User: A loop tyrosine, flanked by hydrophobic and acidic side chains, marks this site on phosphoadenosine phosphosulphate reductase.

Target: MGNNKIVCWWSGGITSAVACKLAIDIYGTDNCRVIMIDTKNEHPDTYRFKNDCEKWYGLSIEIITGIGEKYGNIFDVWRKHKSLNTATGAICSTNLKRLVREKWEKTNEFKHQVFGFEFDKKEFNRALSMTLNHGTRTKAIYPLLLFGYDKKDCLKIVEEQGIEVPLMYQLGFQNNNCFGSGLTPNGQ

Starting nanobody: QVQLQESGGGLVQAGDSLRLSCTTSGSIFSTSAMGWFRQAPGEEREFGASIKPSGSTDYADSVKGRFTISRDNAKNTVYLQMNSLKAEDTAVYYCAAMGYVGSRNPGLWRYWGQGTQVTVSS

This is the structural model for those sequences.
Amino acid sequence: MGNNKIVCWWSGGITSAVACKLAIDIYGTDNCRVIMIDTKNEHPDTYRFKNDCEKWYGLSIEIITGIGEKYGNIFDVWRKHKSLNTATGAICSTNLKRLVREKWEKTNEFKHQVFGFEFDKKEFNRALSMTLNHGTRTKAIYPLLLFGYDKKDCLKIVEEQGIEVPLMYQLGFQNNNCFGSGLTPNGQ
Amino acid sequence: QVQLQESGGGLVQAGDSLRLSCTTSGSIFSTSAMGWFRQAPGEEREFGASIKPSGSTDYADSVKGRFTISRDNAKNTVYLQMNSLKAEDTAVYYCAAMGYVGSRNPGLWRYWGQGTQVTVSS
Repeated sequence: MGNNKIVCWWSGGITSAVACKLAIDIYGTDNCRVIMIDTKNEHPDTYRFKNDCEKWYGLSIEIITGIGEKYGNIFDVWRKHKSLNTATGAICSTNLKRLVREKWEKTNEFKHQVFGFEFDKKEFNRALSMTLNHGTRTKAIYPLLLFGYDKKDCLKIVEEQGIEVPLMYQLGFQNNNCFGSGLTPNGQ
Repeated sequence: QVQLQESGGGLVQAGDSLRLSCTTSGSIFSTSAMGWFRQAPGEEREFGASIKPSGSTDYADSVKGRFTISRDNAKNTVYLQMNSLKAEDTAVYYCAAMGYVGSRNPGLWRYWGQGTQVTVSS
């Protein structure tokens, strides 16, 4: 008898926040867990947004602190994976979050994992790649793609709840979304 | 326990206007695409219009230019303004919520109202 739940990954952004809410609307609060990977590099406003989303969902957002339990800190991640891009922050945070989630997948049971890929071509291709290459492992579902919601829809949804959109969302999407200063990636 | 309640139907003459309303109970309105479908006697339920949370709309060709869908998120209400009504618009009009992407297919909508009759006399 599985107590397998829908695991909703909450990243601090409006797209993941709406994807989590959609999953809760579909499956019910009793069948969902909402989990944040806290790399300890988050803007303080992310935690305000977390609290607002918890009230919205009627669920607590669980925190897992990453491979830091195993690796200690971002320095240890950099040394073990030896990427120049991971040494500069934004790339390290993304790599750290992915590694933590992948470790979590190996040690936890779940029915599905919810990802907040928005309805645009780039994000659709990311979801397609995850499904084709890792679908059995991730059991991923993509509510924003399923309902055809892009970032404008998600922004409207969050604002209409009376929730102030994250300051970090605006800064993160423009300045440090996996890019690191001086290491213009990346296009990521 | 999502419930959709339509109102505003009635008997009108061809050329008249009518405004339908649909109020949603429960917490899903703000995350939902909302839609209006209609079913004439002896026919299948057909798509009329839909509106996403962003305000983006889609219309069936048969009503485009005459019908306007809108939403008031503060009131959890979706509207269908129907202008220049024709006898062919006579149907039961159904409100629907949480439609999947590209969802002119009624089977791709999660929640439904009970419908309101619109009759257009010629």

How is the nanobody placed?

Advisor: The structures are predictions, and every binding outcome is inferred from them without measurement. With each chain numbered sequentially, not by an antibody scheme, CDR1 hydrogen-bonds to that tyrosine, target Tyr149. CDR2 meets target Asp153, and CDR3 covers target Leu146 and Phe147.

User: Binder Ala33, in CDR1, makes a backbone hydrogen bond to target Tyr149. Does Ala33Thr compromise recognition?

Advisor: No, predicted recognition improves. Threonine keeps that bond and adds another to Tyr149, which may explain the gain, although binder Val101 loses contact with target Phe147. This design becomes the baseline, the best so far, on which further substitutions are made and judged.

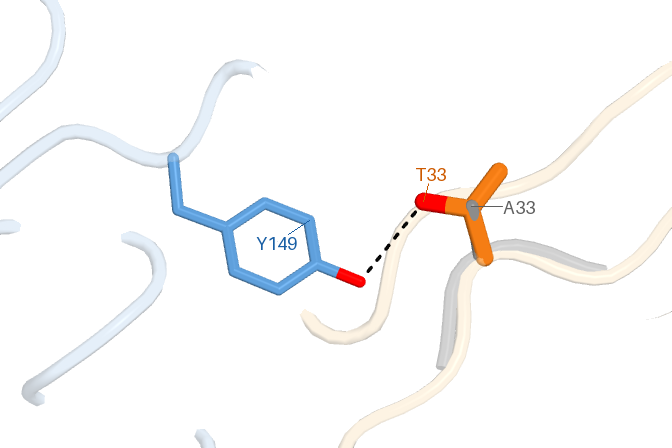
Ala33Thr beside target Tyr149, with the old side chain gray, the new one orange and the target blue. Dashes in these pictures mark polar contacts in a single prediction; the text follows the consensus of the predictions, so the two can differ.

User: Binder Thr31 hydrogen-bonds to target Asp25 and Tyr149, while CDR3's Tyr100 rests on target Leu146 and Phe147. Would Thr31Leu + Tyr100Phe be a stronger or weaker candidate?

Advisor: Stronger, the predictions suggest, and both substitutions are carried forward. Leu31 keeps the backbone bond to Tyr149 and trades the Asp25 bond for packing against target Lys21, Leu22 and Ile157. Phe100 keeps tyrosine's partners. Other contacts shift, and binder Thr33 loses its added bond. Better hydrophobic burial is plausible, but this design cannot apportion the credit.

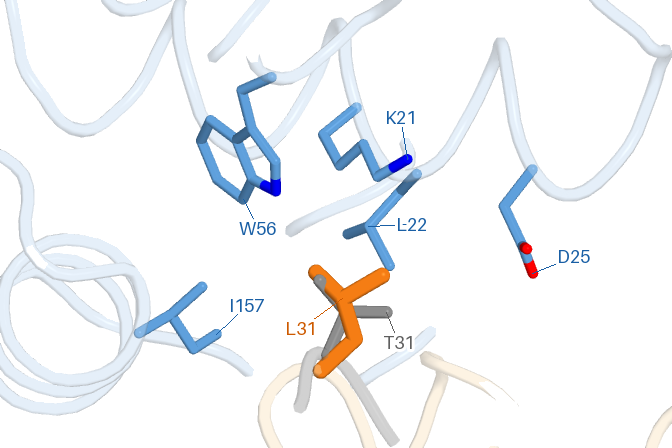
Thr31Leu among target Lys21, Leu22, Asp25 and Ile157.

User: Binder Gly99 grazes target Phe147. Does Gly99Tyr tend to improve or spoil binding?

Advisor: It tends to spoil predicted binding badly. No reliable pose emerges, perhaps because this CDR3 position lacks room for a ring or needs glycine's flexibility.

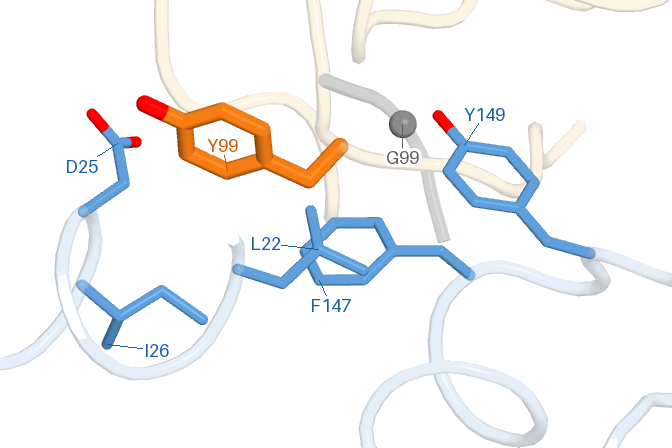
Gly99Tyr overlaid on the baseline pose, near target Leu22, Ile26, Phe147 and Tyr149.

User: Binder Met98 lies against target Phe147. Should Met98Gly go into the affinity-maturation round?

Advisor: Yes; it is predicted to boost binding and joins the baseline. Gly98 hardly reaches Phe147, but binder Arg110 now packs there. Removing methionine may let CDR3 settle around that ring.

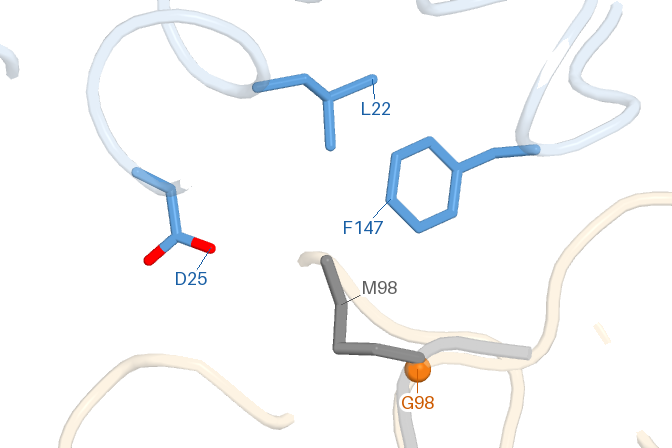
Met98Gly near target Leu22, Asp25 and Phe147.

User: Binder Thr33 retains its backbone bond to target Tyr149. Does the Thr33Pro variant hold on more tightly?

Advisor: Seemingly not; its modelled grip loosens sharply, leaving no dependable placement. Proline lacks an amide hydrogen and restricts the backbone, so it probably disrupts the bond that alanine and threonine both allow.

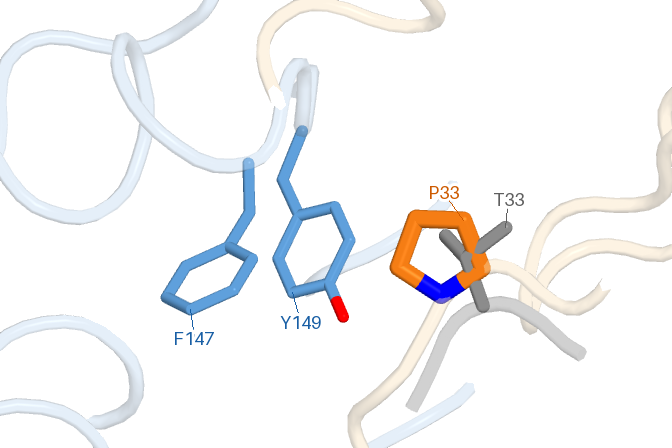
Thr33Pro beside target Phe147 and Tyr149.

User: Binder Leu31 now touches target Lys21, Leu22, Asp25 and Ile157 and bonds to Tyr149. Binder Val101 touches target Phe119, Leu146 and Gly148. Does Leu31Pro + Val101Ile compromise recognition?

Advisor: Yes, predicted recognition is severely compromised. Pro31 keeps only Ile157, and binder Arg110 loses both Phe147 and a salt bridge to target Asp25. Ile101 retains valine's contacts and adds target Phe147. Proline is therefore the likelier culprit, though neither substitution is tested alone.

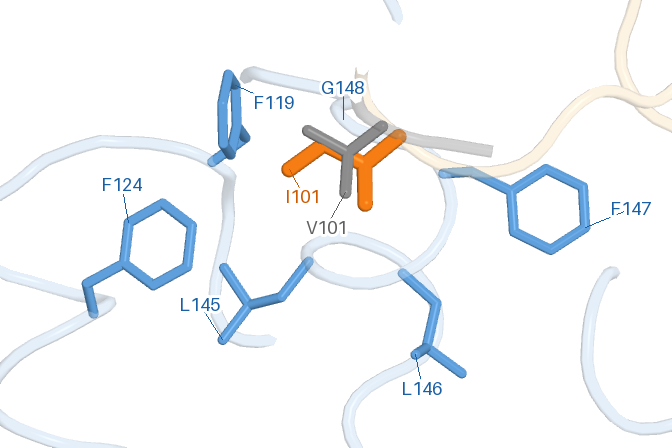
Val101Ile among target Phe119, Leu146, Phe147 and Gly148.

User: Binder Phe100 sits on target Leu146 and Phe147. Would the reversion Phe100Tyr be a stronger or weaker candidate?

Advisor: Much weaker, by prediction. The pose changes, with Tyr100 lying against target Tyr149 and Ile157 and making a backbone bond to Tyr149. The hydroxyl may suit the hydrophobic patch less well, yet tyrosine occupies that patch in the starting design, so the penalty probably depends on the surrounding substitutions.

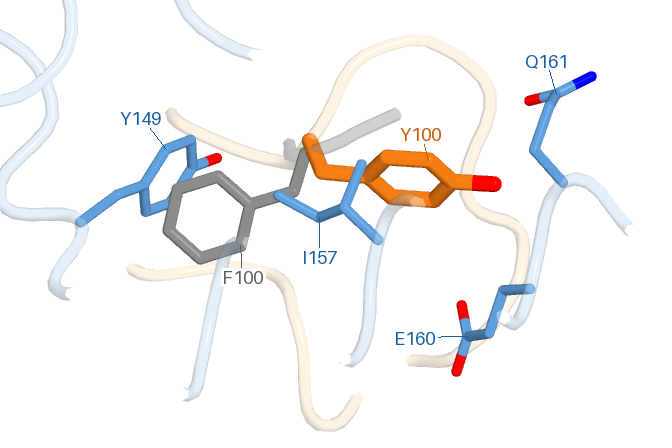
Phe100Tyr near target Tyr149, Ile157 and Glu160, with the baseline overlaid on the new pose.

User: Binder Ser32 only brushes target Tyr149. Does Ser32Gly tend to improve or spoil binding?

Advisor: It spoils computed binding considerably. Gly32 still brushes Tyr149, while binder Leu31 loses target Asp25. That small change hardly explains the drop; glycine may make CDR1 too flexible.

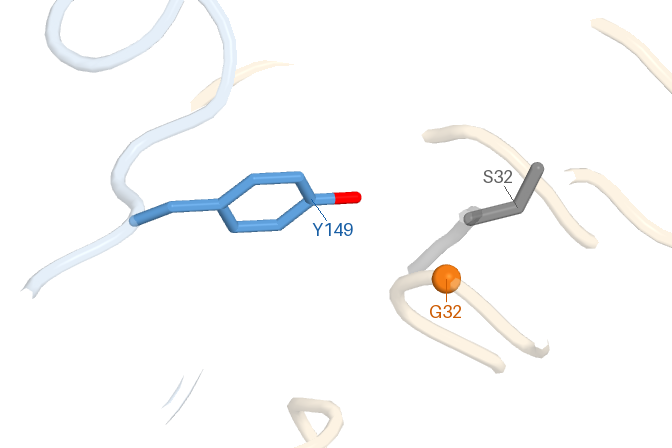
Ser32Gly beside target Tyr149.

User: Binder Val101 nestles against target Phe119, Leu146 and Gly148, bonding backbone to backbone with Leu146. Should Val101Arg go into affinity maturation?

Advisor: No; it is expected to undermine binding greatly. No convincing complex forms, plausibly because a long, charged side chain fits poorly on this mostly nonpolar surface.

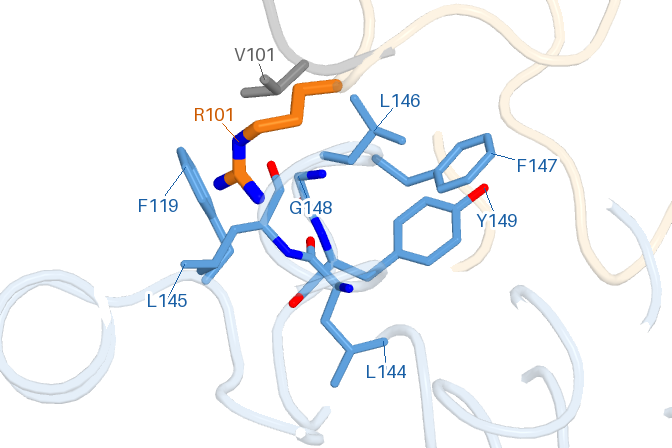
Val101Arg overlaid on the baseline pose, near target Phe119, Leu146 and Gly148.

User: With binder Ser32 skimming target Tyr149 and binder Val101 on that same patch, does Ser32Leu + Val101Phe hold on more tightly?

Advisor: Seemingly not; its predicted grip is far looser. Leu32 gains nothing. Phe101 keeps the backbone bond and touches target Leu145 and Leu146, but leaves Phe119 and Gly148. Binder Ser30 gains target Glu160, while binder Leu31 loses Asp25. The ring may be too bulky, although either substitution could be responsible.

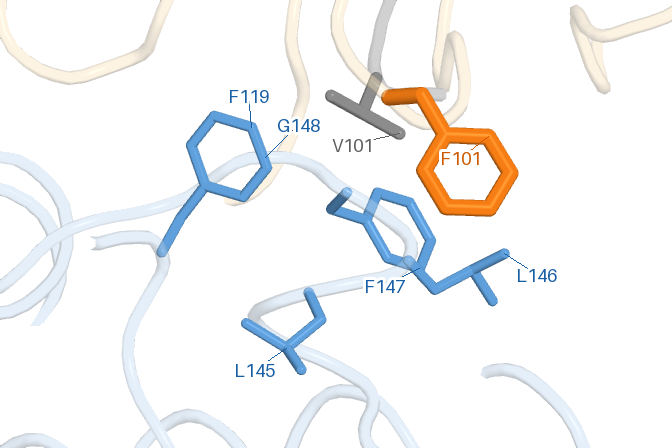
Val101Phe among target Phe119, Leu145, Leu146 and Gly148.

User: Binder Leu31 spans target Lys21, Leu22, Asp25 and Ile157. Does the reversion Leu31Thr compromise recognition?

Advisor: Yes, modelled recognition suffers. The backbone bond to target Tyr149 survives and binder Thr33 regains its extra bond, but leucine's packing and binder Arg110's salt bridge disappear. This isolates a benefit of leucine, probably its nonpolar reach between the target helices.

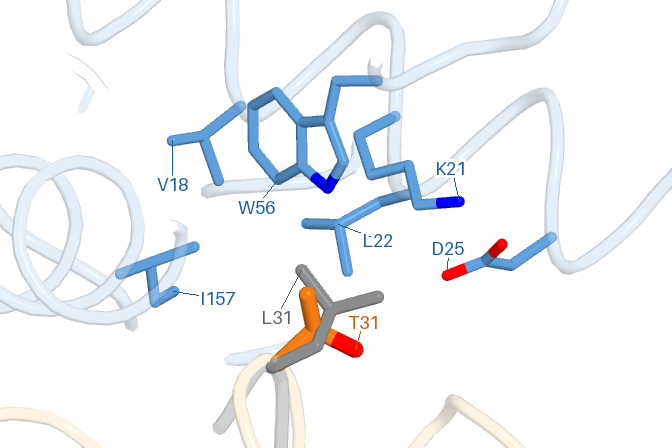
Leu31Thr among target Lys21, Leu22, Asp25 and Ile157.

User: Binder Leu31 fills that space and, like binder Thr33, bonds to target Tyr149. Would Leu31Lys + Thr33Leu be a stronger or weaker candidate?

Advisor: Far weaker, it seems from the prediction, with no trustworthy pose. Lysine may be repelled by target Lys21, or leucine may crowd Tyr149; their effects cannot be separated.

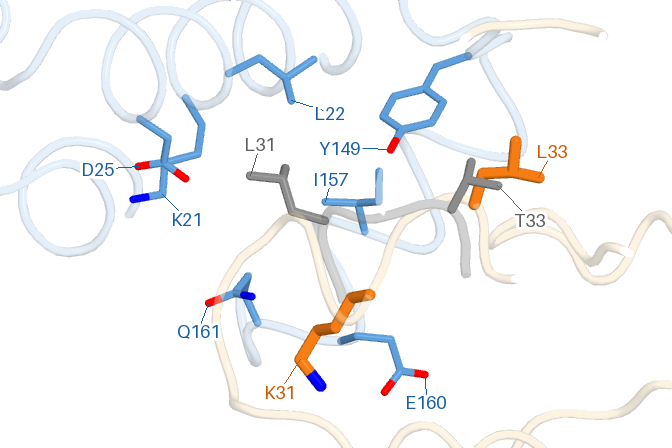
Leu31Lys + Thr33Leu near target Lys21, Asp25, Tyr149 and Ile157.

User: Binder Lys52, in CDR2, forms a salt bridge with target Asp153 and hydrogen-bonds to the backbone of target Gly148. Does Lys52Phe tend to improve or spoil binding?

Advisor: It tends to spoil predicted binding drastically, and the placement becomes uncertain. Phenylalanine can supply neither polar interaction, which is the likely reason.

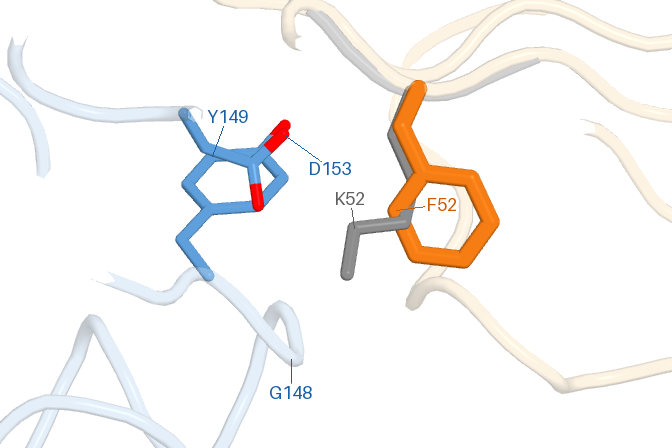
Lys52Phe overlaid on the baseline pose, beside target Gly148, Tyr149 and Asp153.

User: Binder Arg110 pairs with target Asp25 and leans on Phe147, while binder Lys52 pairs with target Asp153. Should Lys52Phe + Arg110His go into affinity maturation?

Advisor: No; computed binding falls steeply, again without a credible pose. Histidine, shorter and mostly neutral, probably cannot maintain arginine's salt bridge. Its own cost is unknown, however, because Lys52Phe alone is already so damaging.

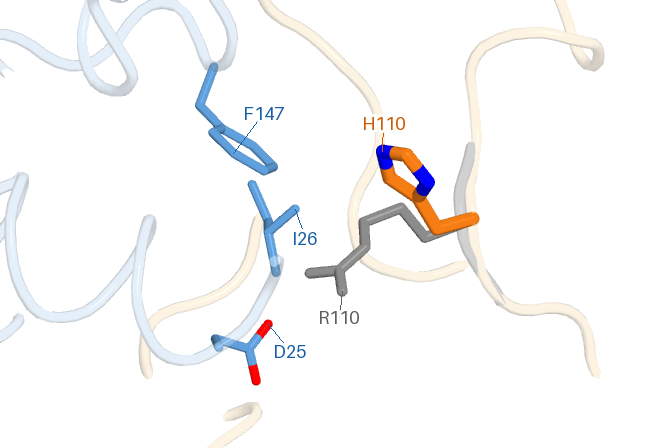
Arg110His overlaid on the baseline pose, beside target Asp25, Ile26 and Phe147.

User: Binder Ser54 touches target Lys152 and bonds to target Asp153 through both backbone and side chain. Does Ser54Asn hold on more tightly?

Advisor: Seemingly not; its modelled grip weakens greatly, and no pose is well supported. Asparagine is also polar, but its extra length may upset the close hydrogen-bond geometry that serine allows.

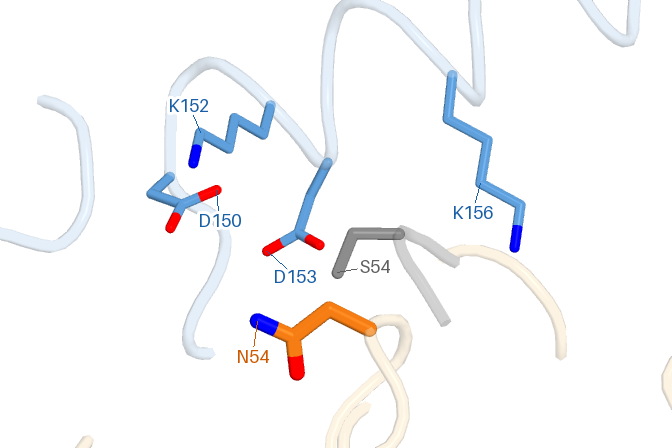
Ser54Asn near target Asp150, Lys152, Asp153 and Lys156.

User: Binder Ser32 has only marginal contact with target Tyr149. Does Ser32Thr compromise recognition?

Advisor: Yes, predicted recognition declines, though less than with glycine. The contacts are unchanged and offer no explanation. Serine may support a loop shape that both alternatives disturb.

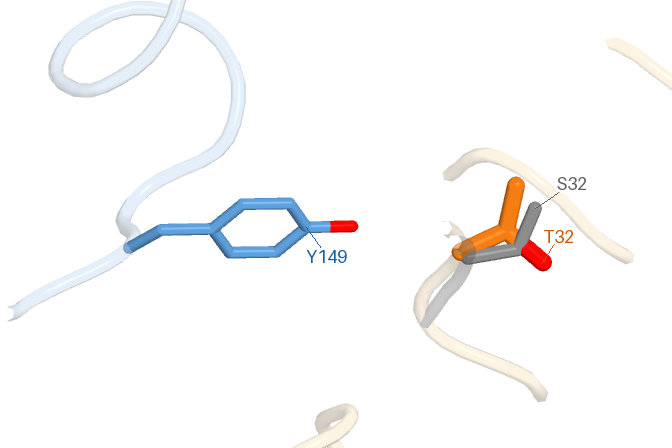
Ser32Thr beside target Tyr149.

User: Binder Ile28, in CDR1, scarcely reaches target Asp25. Would Ile28Leu be a stronger or weaker candidate?

Advisor: Neither; it seems equivalent in the predictions, and the baseline keeps isoleucine. Leu28 makes no consistent target contact, suggesting a peripheral position that tolerates this conservative swap.

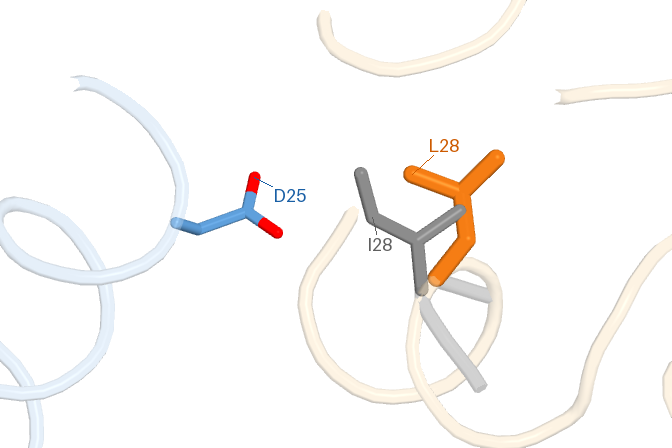
Ile28Leu near target Asp25.

User: Binder Leu31 contacts target Lys21, Leu22, Asp25 and Ile157, and binder Phe100 covers target Leu146 and Phe147. Does Leu31Ala + Phe100Trp tend to improve or spoil binding?

Advisor: It is predicted to spoil binding severely, with no reliable arrangement. Alanine probably forfeits leucine's packing and tryptophan may be oversized, but neither is isolated.

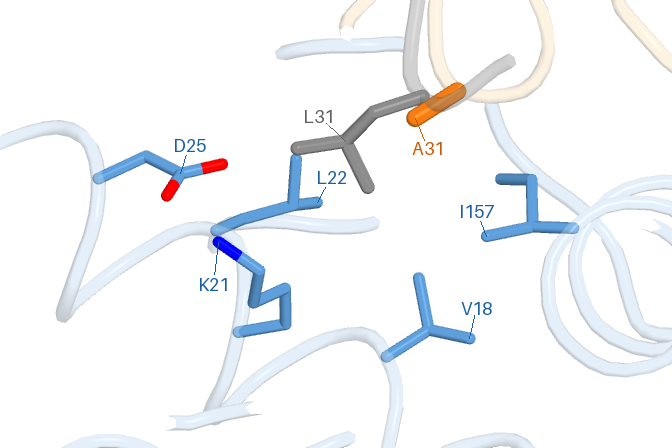
Leu31Ala among target Val18, Lys21, Leu22, Asp25 and Ile157.

User: Which design is best overall?

Advisor: The one carrying Thr31Leu + Ala33Thr + Met98Gly + Tyr100Phe, whose predicted binding is far better than the starting nanobody's and whose interface is modelled with confidence.

Final design: QVQLQESGGGLVQAGDSLRLSCTTSGSIFSLSTMGWFRQAPGEEREFGASIKPSGSTDYADSVKGRFTISRDNAKNTVYLQMNSLKAEDTAVYYCAAGGFVGSRNPGLWRYWGQGTQVTVSS

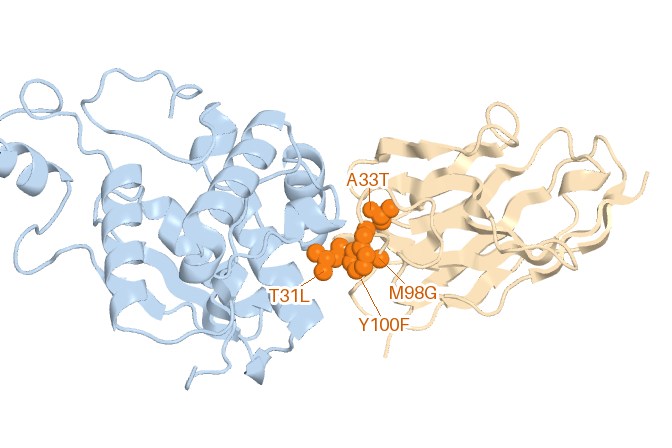
The whole final complex, with the target pale blue, the binder pale orange and side chains that differ from the start as orange spheres.

User: What does this target want from a binder?

Advisor: The predictions favor well-fitted nonpolar side chains: binder Leu31 against target Leu22 and Ile157, binder Phe100 on target Leu146 and Phe147, and a compact binder Val101 beside target Phe119. Binder positions 31 and 33 supply backbone bonds to target Tyr149, with threonine preferred at 33.

They also favor polar partners for the target's acids: binder Lys52 and Ser54 for Asp153, and binder Arg110 for Asp25, though arginine's contribution is not isolated. Small binder residues Ser32, Gly98 and Gly99 are preferred despite making little contact.

In the binder, the predictions argue against proline at 33 and probably 31, tyrosine at 99 or 100, arginine at 101, a longer side chain at 54, and an aromatic ring in place of the charge at 52.